Designing a minibinder against a Bacteroidales KOW domain-containing protein

An arginine sits in a loop of this target, a KOW domain-containing protein from Bacteroidales, offering a charged tip to pair with and a long stem to lean on. Around it lie lysines, tyrosines, a proline and the side of a helix. Our binder is a helical protein of 75 residues. Every structure and every effect on binding described here comes from computation, and none has been measured.

The target sequence: MVENDSIGWYVAKTYRQERKIKDLLARMGVEHFVPFHQVVKEINGKRKKVEEPFVNGLIFVRGNKKSCIELINEYGYPMRYLRDFSTRSLLRVPDKQMEDFIYLVDRHENEIELFPHDLKRGDRVRVVAGTFAGIEGELIRIAGHRRVVVRLENLFSIATVFIPGGYLEKICDR

The starting binder: SDEEVVEKGMDLFMEIQAKYDHKEAAKFFRKVSKLLYEGKFEEAAEVLREMVKELPEIKDDEEYKEIEKLLEENS

The two are predicted to dock like this:
Amino acid sequence: MVENDSIGWYVAKTYRQERKIKDLLARMGVEHFVPFHQVVKEINGKRKKVEEPFVNGLIFVRGNKKSCIELINEYGYPMRYLRDFSTRSLLRVPDKQMEDFIYLVDRHENEIELFPHDLKRGDRVRVVAGTFAGIEGELIRIAGHRRVVVRLENLFSIATVFIPGGYLEKICDR
Amino acid sequence: SDEEVVEKGMDLFMEIQAKYDHKEAAKFFRKVSKLLYEGKFEEAAEVLREMVKELPEIKDDEEYKEIEKLLEENS
């Protein structure tokens, strides 16, 4: 299958325009993920709730390569796609990792933690019971607790809260 | 490399786009973004200069000065 024709998740970087780009994508009917969350900040001595991007500067767009590039070249979206240095192609997030990332952020925002830097590798596991059943990731100890980590390679990681060992099944490579 | 110039140029230009989100600037933004992404740095610089003629408030912008220098050095 030709890479340009396949549907996948591409990642773009922007500067302070995540909301604008999300709105543009929604109006065009382009599948995307640009999550926001509420943060309480003190502004001029007052506590205010503001919406901020969950992952600063990143825009996730689903489509084929041509349609994704057209957003910049034809429609002028103020962003650029990230490249995978090792392959010299546009960076793609595997579907399973993206699905798990969306699930965690959309449904369990208060039960996860974002790690913008690399974490060490852990055993691959699948969650088979409880709230996070179906999530696949790495079992990694963070701050004394074993957590399941969904790693988006070269981007960031999302760690769940503690998950009981009985809820986990090791995944073997094929 | 051309990829590094494109990345730096687009980053600088995105800051300009955020500061001057203006109806009359939009046509220039689409042109510059396309030319930068295609690695056509001399052409991108020319469109930027045209934009500044119509929107003179950009002339003294630090990101504009930096992107113009970057593109001229790599044209």
């Amino acid at each position: 299958m030709v890479e340009n024709d396949s549907i996948g998740w591409y990642v773009a970087k922007t500067y302070r325009q995540e909301r604008k780009i999300k709105d543009l994508l929604a109006r065009m009917g382009v599948e995307h993920f640009v999550p926001f969350h509420q943060v309480v900040k003190e502004i001029n001595g007052k506590r205010k709730k503001v919406e901020e991007p969950f992952v600063n500067g990143l825009i996730f767009v689903r489509g084929n390569k041509k349609s994704c590039i057209e957003l910049i070249n034809e429609y002028g979206y103020p962003m650029r796609y990230l490249r995978d240095f090792s392959t010299r192609s546009l960076l793609r997030v595997p579907d399973k990792q993206m699905e798990d990332f969306i699930y965690l952020v959309d449904r369990h925002e208060n039960e996860i933690e974002l790690f913008p830097h690399d974490l060490k590798r852990g055993d691959r596991v699948r969650v088979v019971a409880g709230t996070f059943a179906g999530i696949e990731g790495e079992l990694i100890r963070i701050a004394g607790h074993r957590r399941v980590v969904v790693r988006l390679e070269n981007l960031f990681s999302i760690a769940t809260v503690f998950i009981p060992g009985g809820y986990l099944e090791k995944i073997c490579d094929r | 490399s051309d990829e590094e110039v494109v990345e730096k140029g687009m980053d600088l230009f995105m800051e300009i786009q955020a500061k001057y989100d203006h109806k009359e600037a939009a046509k220039f933004f689409r042109k510059v973004s396309k030319l930068l992404y295609e690695g056509k740095f001399e052409e991108a610089a020319e469109v930027l200069r045209e934009m500044v003629k119509e929107l003179p408030e950009i002339k003294d912008d630090e990101e504009y000065k930096e992107i113009e220098k970057l593109l001229e050095e790599n044209s």

In the starting model, the binder's first helix runs along the target's loops. Binder E7 and M10 rest against that arginine, target R80, while binder D11 forms salt bridges with it and with target K13. Binder M14, E15, Q17 and A18 continue the contact, and binder D21, in a loop, pairs with target K20. From the second helix, binder R30, K34 and Y37 meet the target between I69 and G76. Both chains have a Q17, so keep an eye on which is meant.

All edits are to the binder. Each design is made from, and compared with, the best one so far, which we call the reference.

1. What does M10->Q do to predicted binding? It improves it. The glutamine, on the first helix, lies against target R80 just as the methionine did. Binder M14 now reaches R80 too, while binder R30 loses touch with target G76. A neutral, polar amide may be a better neighbour for an arginine's charged tip than a greasy thioether, although no new hydrogen bond appears. The edit is carried forward, and this design becomes the reference.

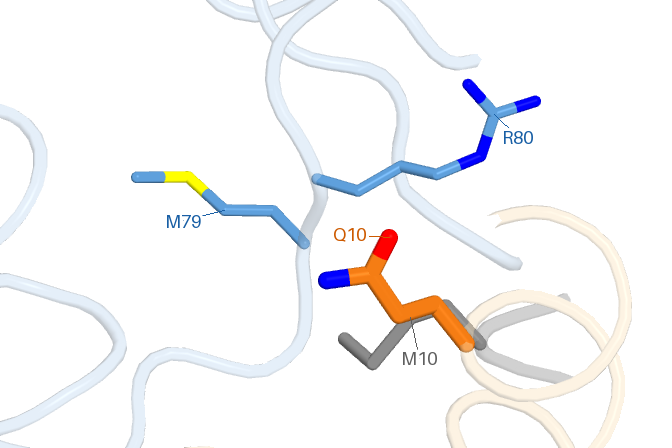
M10->Q beside target M79 and R80, with the old side chain in gray, the new one in orange and the target's residues in blue. These views use one predicted model apiece and draw its polar contacts as dashes; the discussion ignores those that don't recur across predictions.

2. Does D21->Y + K34->H undermine what the reference does well? Yes, predicted binding falls sharply. In the reference, binder D21 forms a salt bridge with target K20, and binder K34 forms one with target E74 while resting on N73. Tyrosine has no negative charge to offer, and histidine is short and mostly neutral. The variant cannot be placed on the target with confidence. Lost charge pairing is a plausible cause, but we cannot divide the blame between the edits.

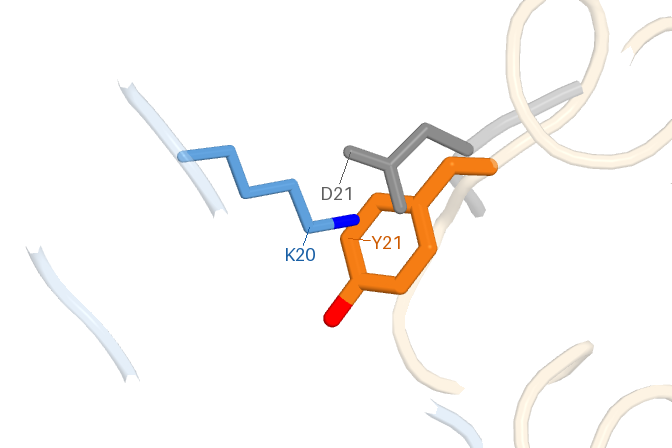
D21->Y near target K20, with the variant laid onto the earlier design's pose.

3. Does Q10->K weaken binding? Yes, the prediction is much worse. Binder Q10 sits against target R80, and with lysine there no reliable bound arrangement emerges. Think about the charges: the edit would put a positive group beside an arginine, with target R83 also nearby. Repulsion is the likely explanation. The glutamine stays.

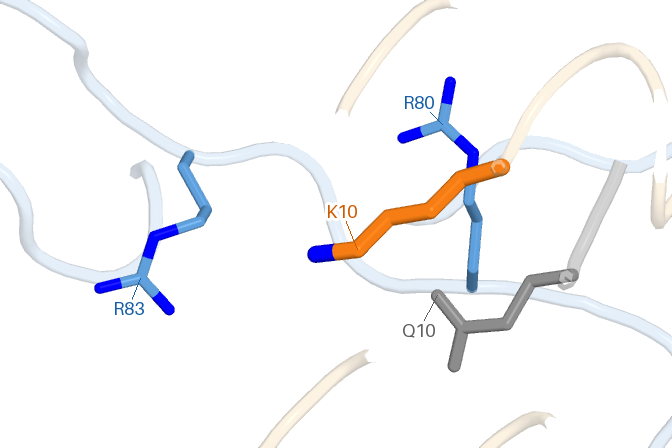
Q10->K with target R80 and R83.

4. How is K34->L expected to affect binding? Binding suffers, and the modelled placement becomes uncertain. The lysine on the binder's second helix does two jobs, laying its stem against target N73 and pairing its tip with target E74. Leucine supplies hydrocarbon, but has neither the reach nor the charge. With this edit made alone, we can reasonably infer that nonpolar bulk is a poor substitute for lysine on this polar patch.

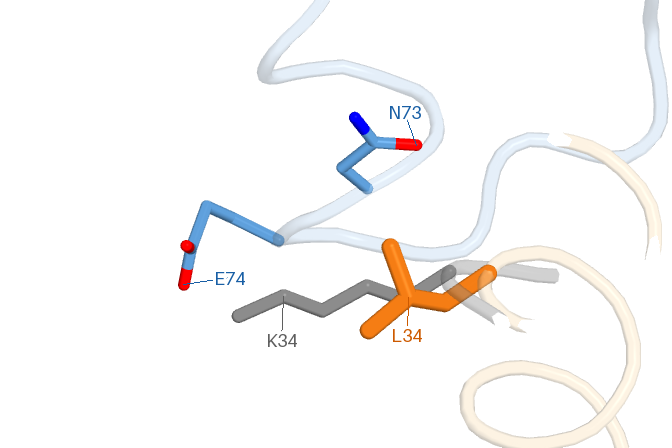
K34->L with target N73 and E74.

5. Does E7->A + Y37->V cost the reference any of its advantage? No, in the prediction it keeps pace. Binder A7 still touches target R80, though the glutamate's salt bridge is gone. Where binder Y37 lay against target I69 and N73, the valine only grazes I72 and N73. Elsewhere, binder M14 gains a backbone hydrogen bond to target Q17, and binder K34 slips off target N73. Perhaps neither the charge nor the ring is essential, or perhaps a gain offsets a loss. Neither edit is kept from this design.

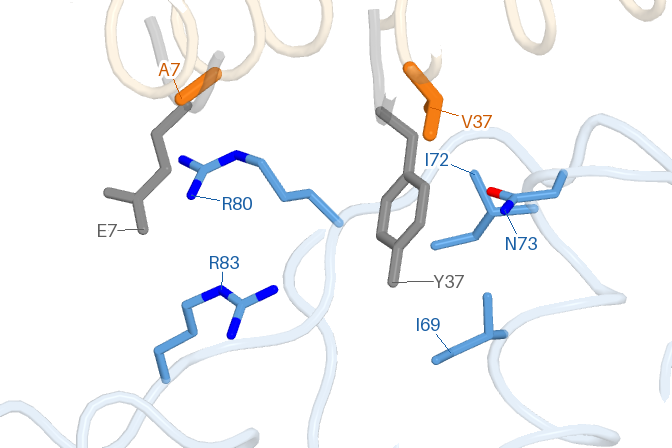
Y37->V and E7->A with target I69, I72, N73, R80 and R83.

6. Is binding weaker with E7->D + M14->G? Yes, it is predicted to be far weaker. Binder M14 sits in the middle of the interface, touching target K13, T14, P78, M79 and R80. Glycine removes that whole side chain and tends to destabilise a helix. Aspartate keeps the charge with which binder E7 pairs with target R80, but on a shorter arm. The variant has no dependable pose. The hole at position 14 is the natural suspect, although the paired edits leave that unproven.

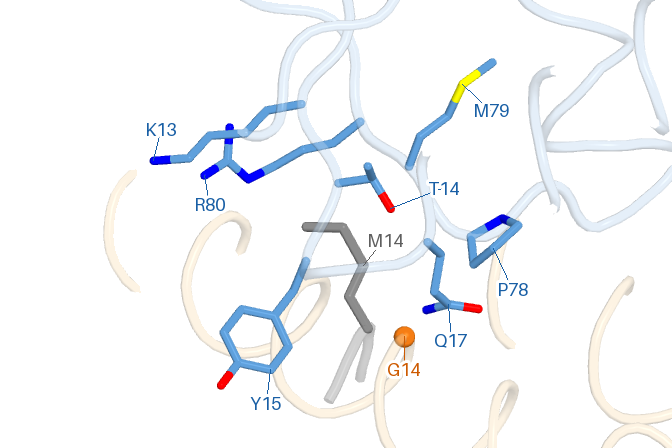
M14->G among target K13, T14, Y15, Q17, P78, M79 and R80.

7. What is the computed effect of Q17->E? Binding suffers badly, and the model no longer settles on a bound position. The binder's Q17 rests on target P78, close to G76. Glutamate has almost the same shape, so what has changed? It carries a charge and lacks the amide's hydrogen bond donor. Pressing that charge against a proline ring and nearby backbone oxygens probably costs the water around it and gives little back.

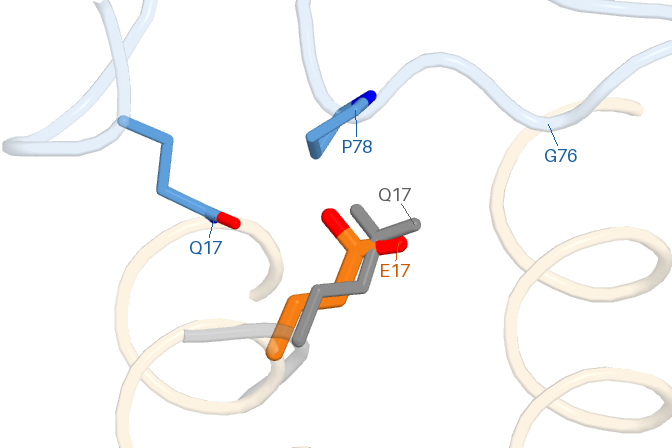
Binder Q17->E with target Q17, G76 and P78.

8. Does E3->D erode what the reference achieves? No, predicted binding stays about level. Binder E3, near the start of the first helix, forms a salt bridge with target R88, whereas the shorter aspartate makes no lasting contact with the target. An exposed ion pair at the rim competes with water, which may be why losing it matters so little. With nothing gained, the reference keeps E3.

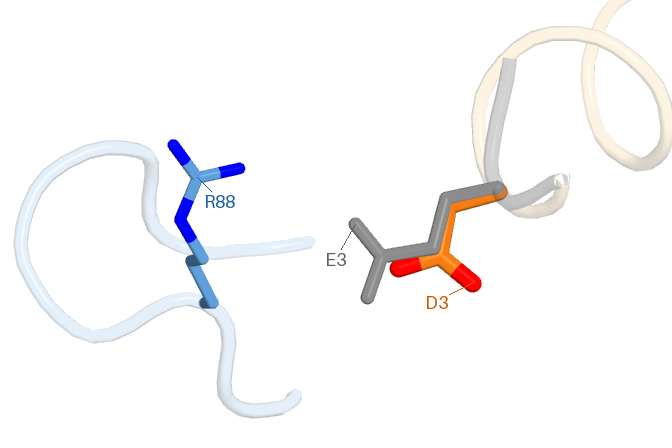
E3->D with target R88.

9. Does Y37->D weaken binding? Yes, and the predicted loss is large. Binder Y37 covers target I69 and N73, and the aspartate variant finds no convincing fit. Recall that valine was tolerated here, in company with E7->A. Loss of the ring therefore seems an incomplete explanation. More likely, a small charged group is ill suited to a patch lined by the target's isoleucines.

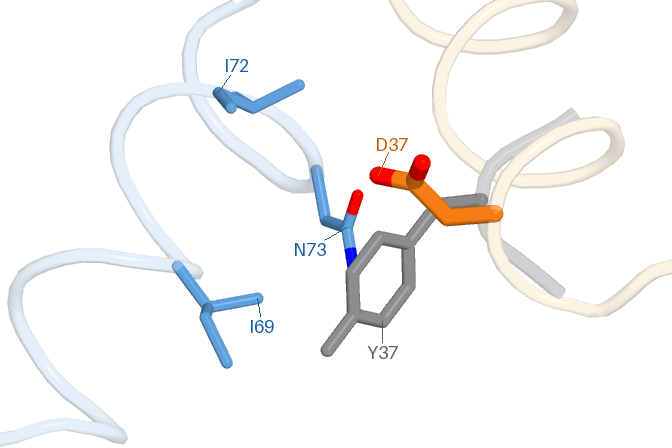
Y37->D near target I69, I72 and N73, with the variant laid onto the earlier design's pose.

10. What happens to predicted binding with Q10->M + A18->L? It drops steeply, leaving no trustworthy model of the complex. The first edit returns methionine to the spot beside target R80, undoing an earlier gain. The second puts a branched side chain where the small binder A18 sits against target Q17. Since the starting design could be placed with M10, crowding by the leucine is a reasonable guess, but A18->L is not tested alone.

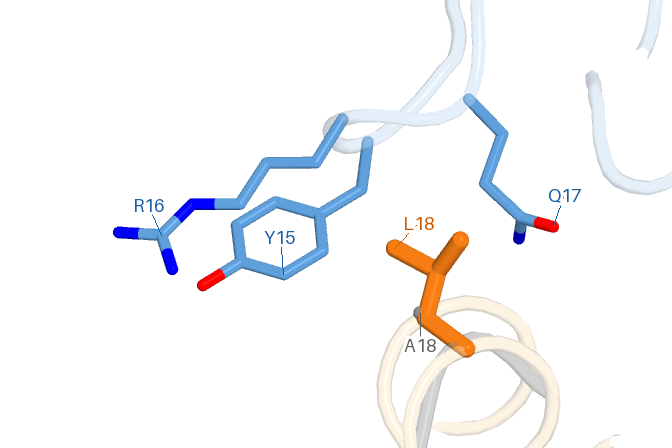
A18->L near target Y15, R16 and Q17, with the variant laid onto the earlier design's pose.

11. Does A18->Q + K34->N undermine the reference's hold on the target? Yes, severely, according to the prediction, and the pose is left in doubt. Glutamine asks for more room than binder A18 takes beside target Q17. Asparagine is shorter than binder K34, which lies along target N73, and cannot reproduce its salt bridge to target E74. Either edit could be responsible. The result does fit a pattern, as the designs that enlarge A18 or replace K34 have all fared worse.

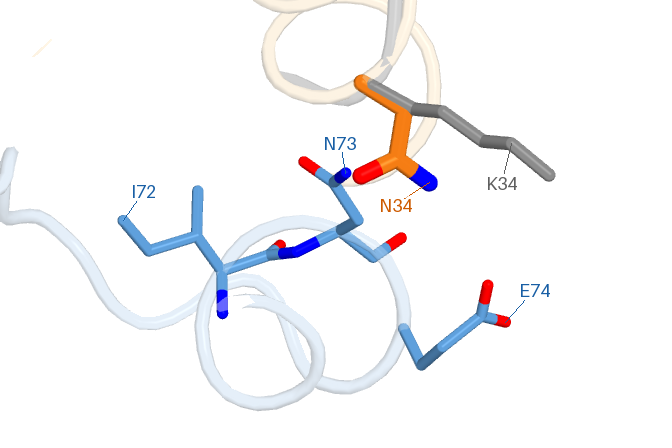
A18->Q is not shown in this view of K34->N near target I72, N73 and E74, with the variant laid onto the earlier design's pose.

12. Does D11->G loosen binding? Yes, the computed result is far worse. Binder D11 holds its carboxylate between target K13 and R80, forming salt bridges to them. Glycine offers nothing to those positive charges, and the variant has no well-defined place on the target. The aspartate is probably an anchor, though glycine's flexibility in the first helix may add to the damage.

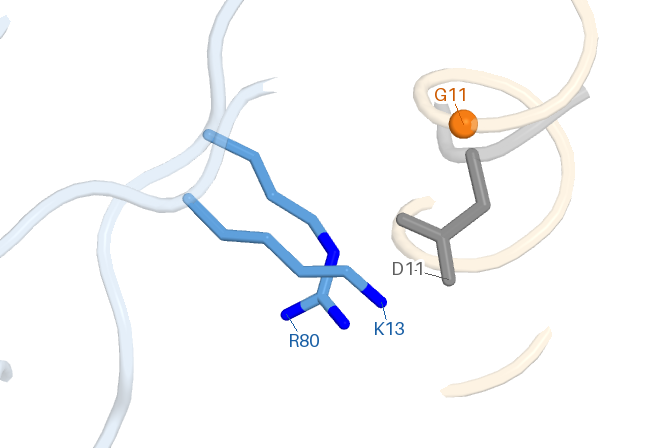
D11->G near target K13 and R80, with the variant laid onto the earlier design's pose.

13. How does A26->P affect predicted binding? It improves it greatly. Yet position 26, in the binder's second helix, makes no persistent contact with the target as either alanine or proline. The changes appear elsewhere: binder E3 gains packing and a salt bridge with target R83, binder A18 meets target Y15, and binder M14 lets go of target R80. Proline restricts the backbone and might adjust how the helices sit, but the contacts do not really explain so large a gain. This design becomes the reference.

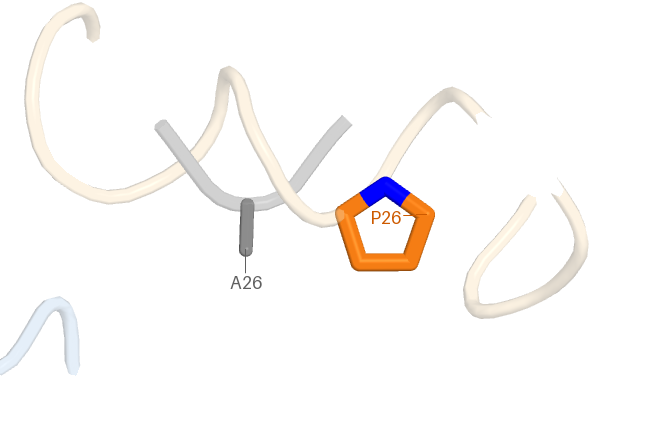
A26->P, with no target residue close enough to be drawn.

14. Does E7->A + M14->I undermine what this reference does well? No, it builds on it, and predicted binding improves. Binder A7 stays against target R80 but gives up the glutamate's salt bridges to R80 and R83. Binder I14 keeps the methionine's contacts with target T14, P78 and M79, trades K13 for Y15, and makes a backbone hydrogen bond to target Q17. The binder's own Q17 gains a hydrogen bond to the backbone of target G76. A compact, branched side chain may seat the helix more snugly, but the credit belongs to the pair. Both edits pass into the new reference.

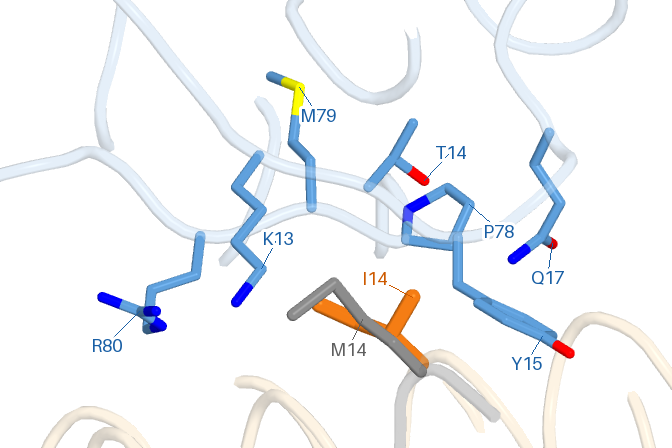
M14->I among target K13, T14, Y15, Q17, P78, M79 and R80.

15. Does Q10->Y weaken binding? Yes, by a wide margin in the prediction. The tyrosine still lies against target R80, and aromatic rings often suit arginine, so look further along the interface. Binder Q17 loses its hydrogen bond to target G76, binder D21 its salt bridge to target K20, and binder K34 its packing on target N73. The bulky ring may shift the whole binder, preserving a local contact at the expense of distant ones. Q10 is retained.

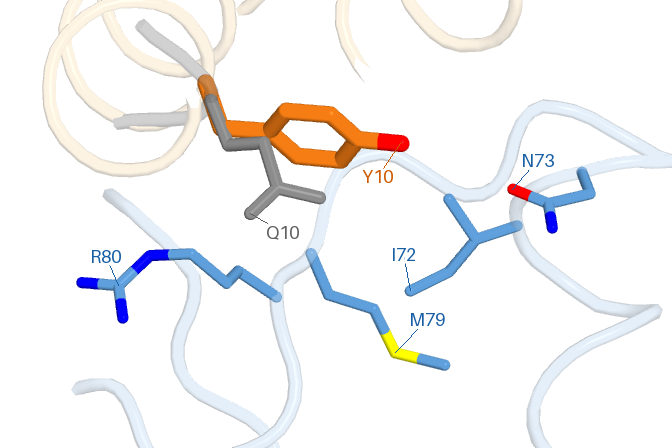
Q10->Y with target I72, N73, M79 and R80.

The best design overall is design 14, which carries E7->A + M10->Q + M14->I + A26->P. Its predicted binding is far better than that of the start, and its interface is modelled with confidence.

The final binder: SDEEVVAKGQDLFIEIQAKYDHKEAPKFFRKVSKLLYEGKFEEAAEVLREMVKELPEIKDDEEYKEIEKLLEENS

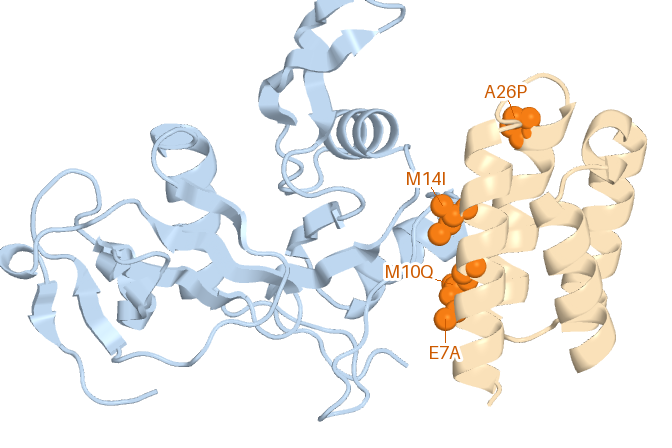
The whole final complex, with the target in pale blue, the binder in pale orange and the side chains that differ from the start as orange spheres.

So what does this target want from a binder? Along the first helix, the predictions favor an aspartate at position 11 between target K13 and R80, and a neutral amide at position 10 beside R80. They favor a substantial nonpolar side chain at 14 against target T14, Y15, P78 and M79, with isoleucine at 14 and alanine at 7 the best pairing tried. Binder position 17 does best as a glutamine, which can cover target P78 and hydrogen bond to G76. The acids at binder positions 3 and 7 look negotiable.

Beyond that helix, the predictions favor lysine at 34 to meet target N73 and E74, an uncharged side chain with nonpolar surface at 37 by target I69, and proline at 26, away from the interface. Keeping a small residue at 18 and the acid at 21, opposite target K20, also looks prudent, though those positions change only alongside others. They argue against a positive charge or a large ring at 10, a negative charge at 17 or 37, and glycine at 11 or, less certainly, at 14.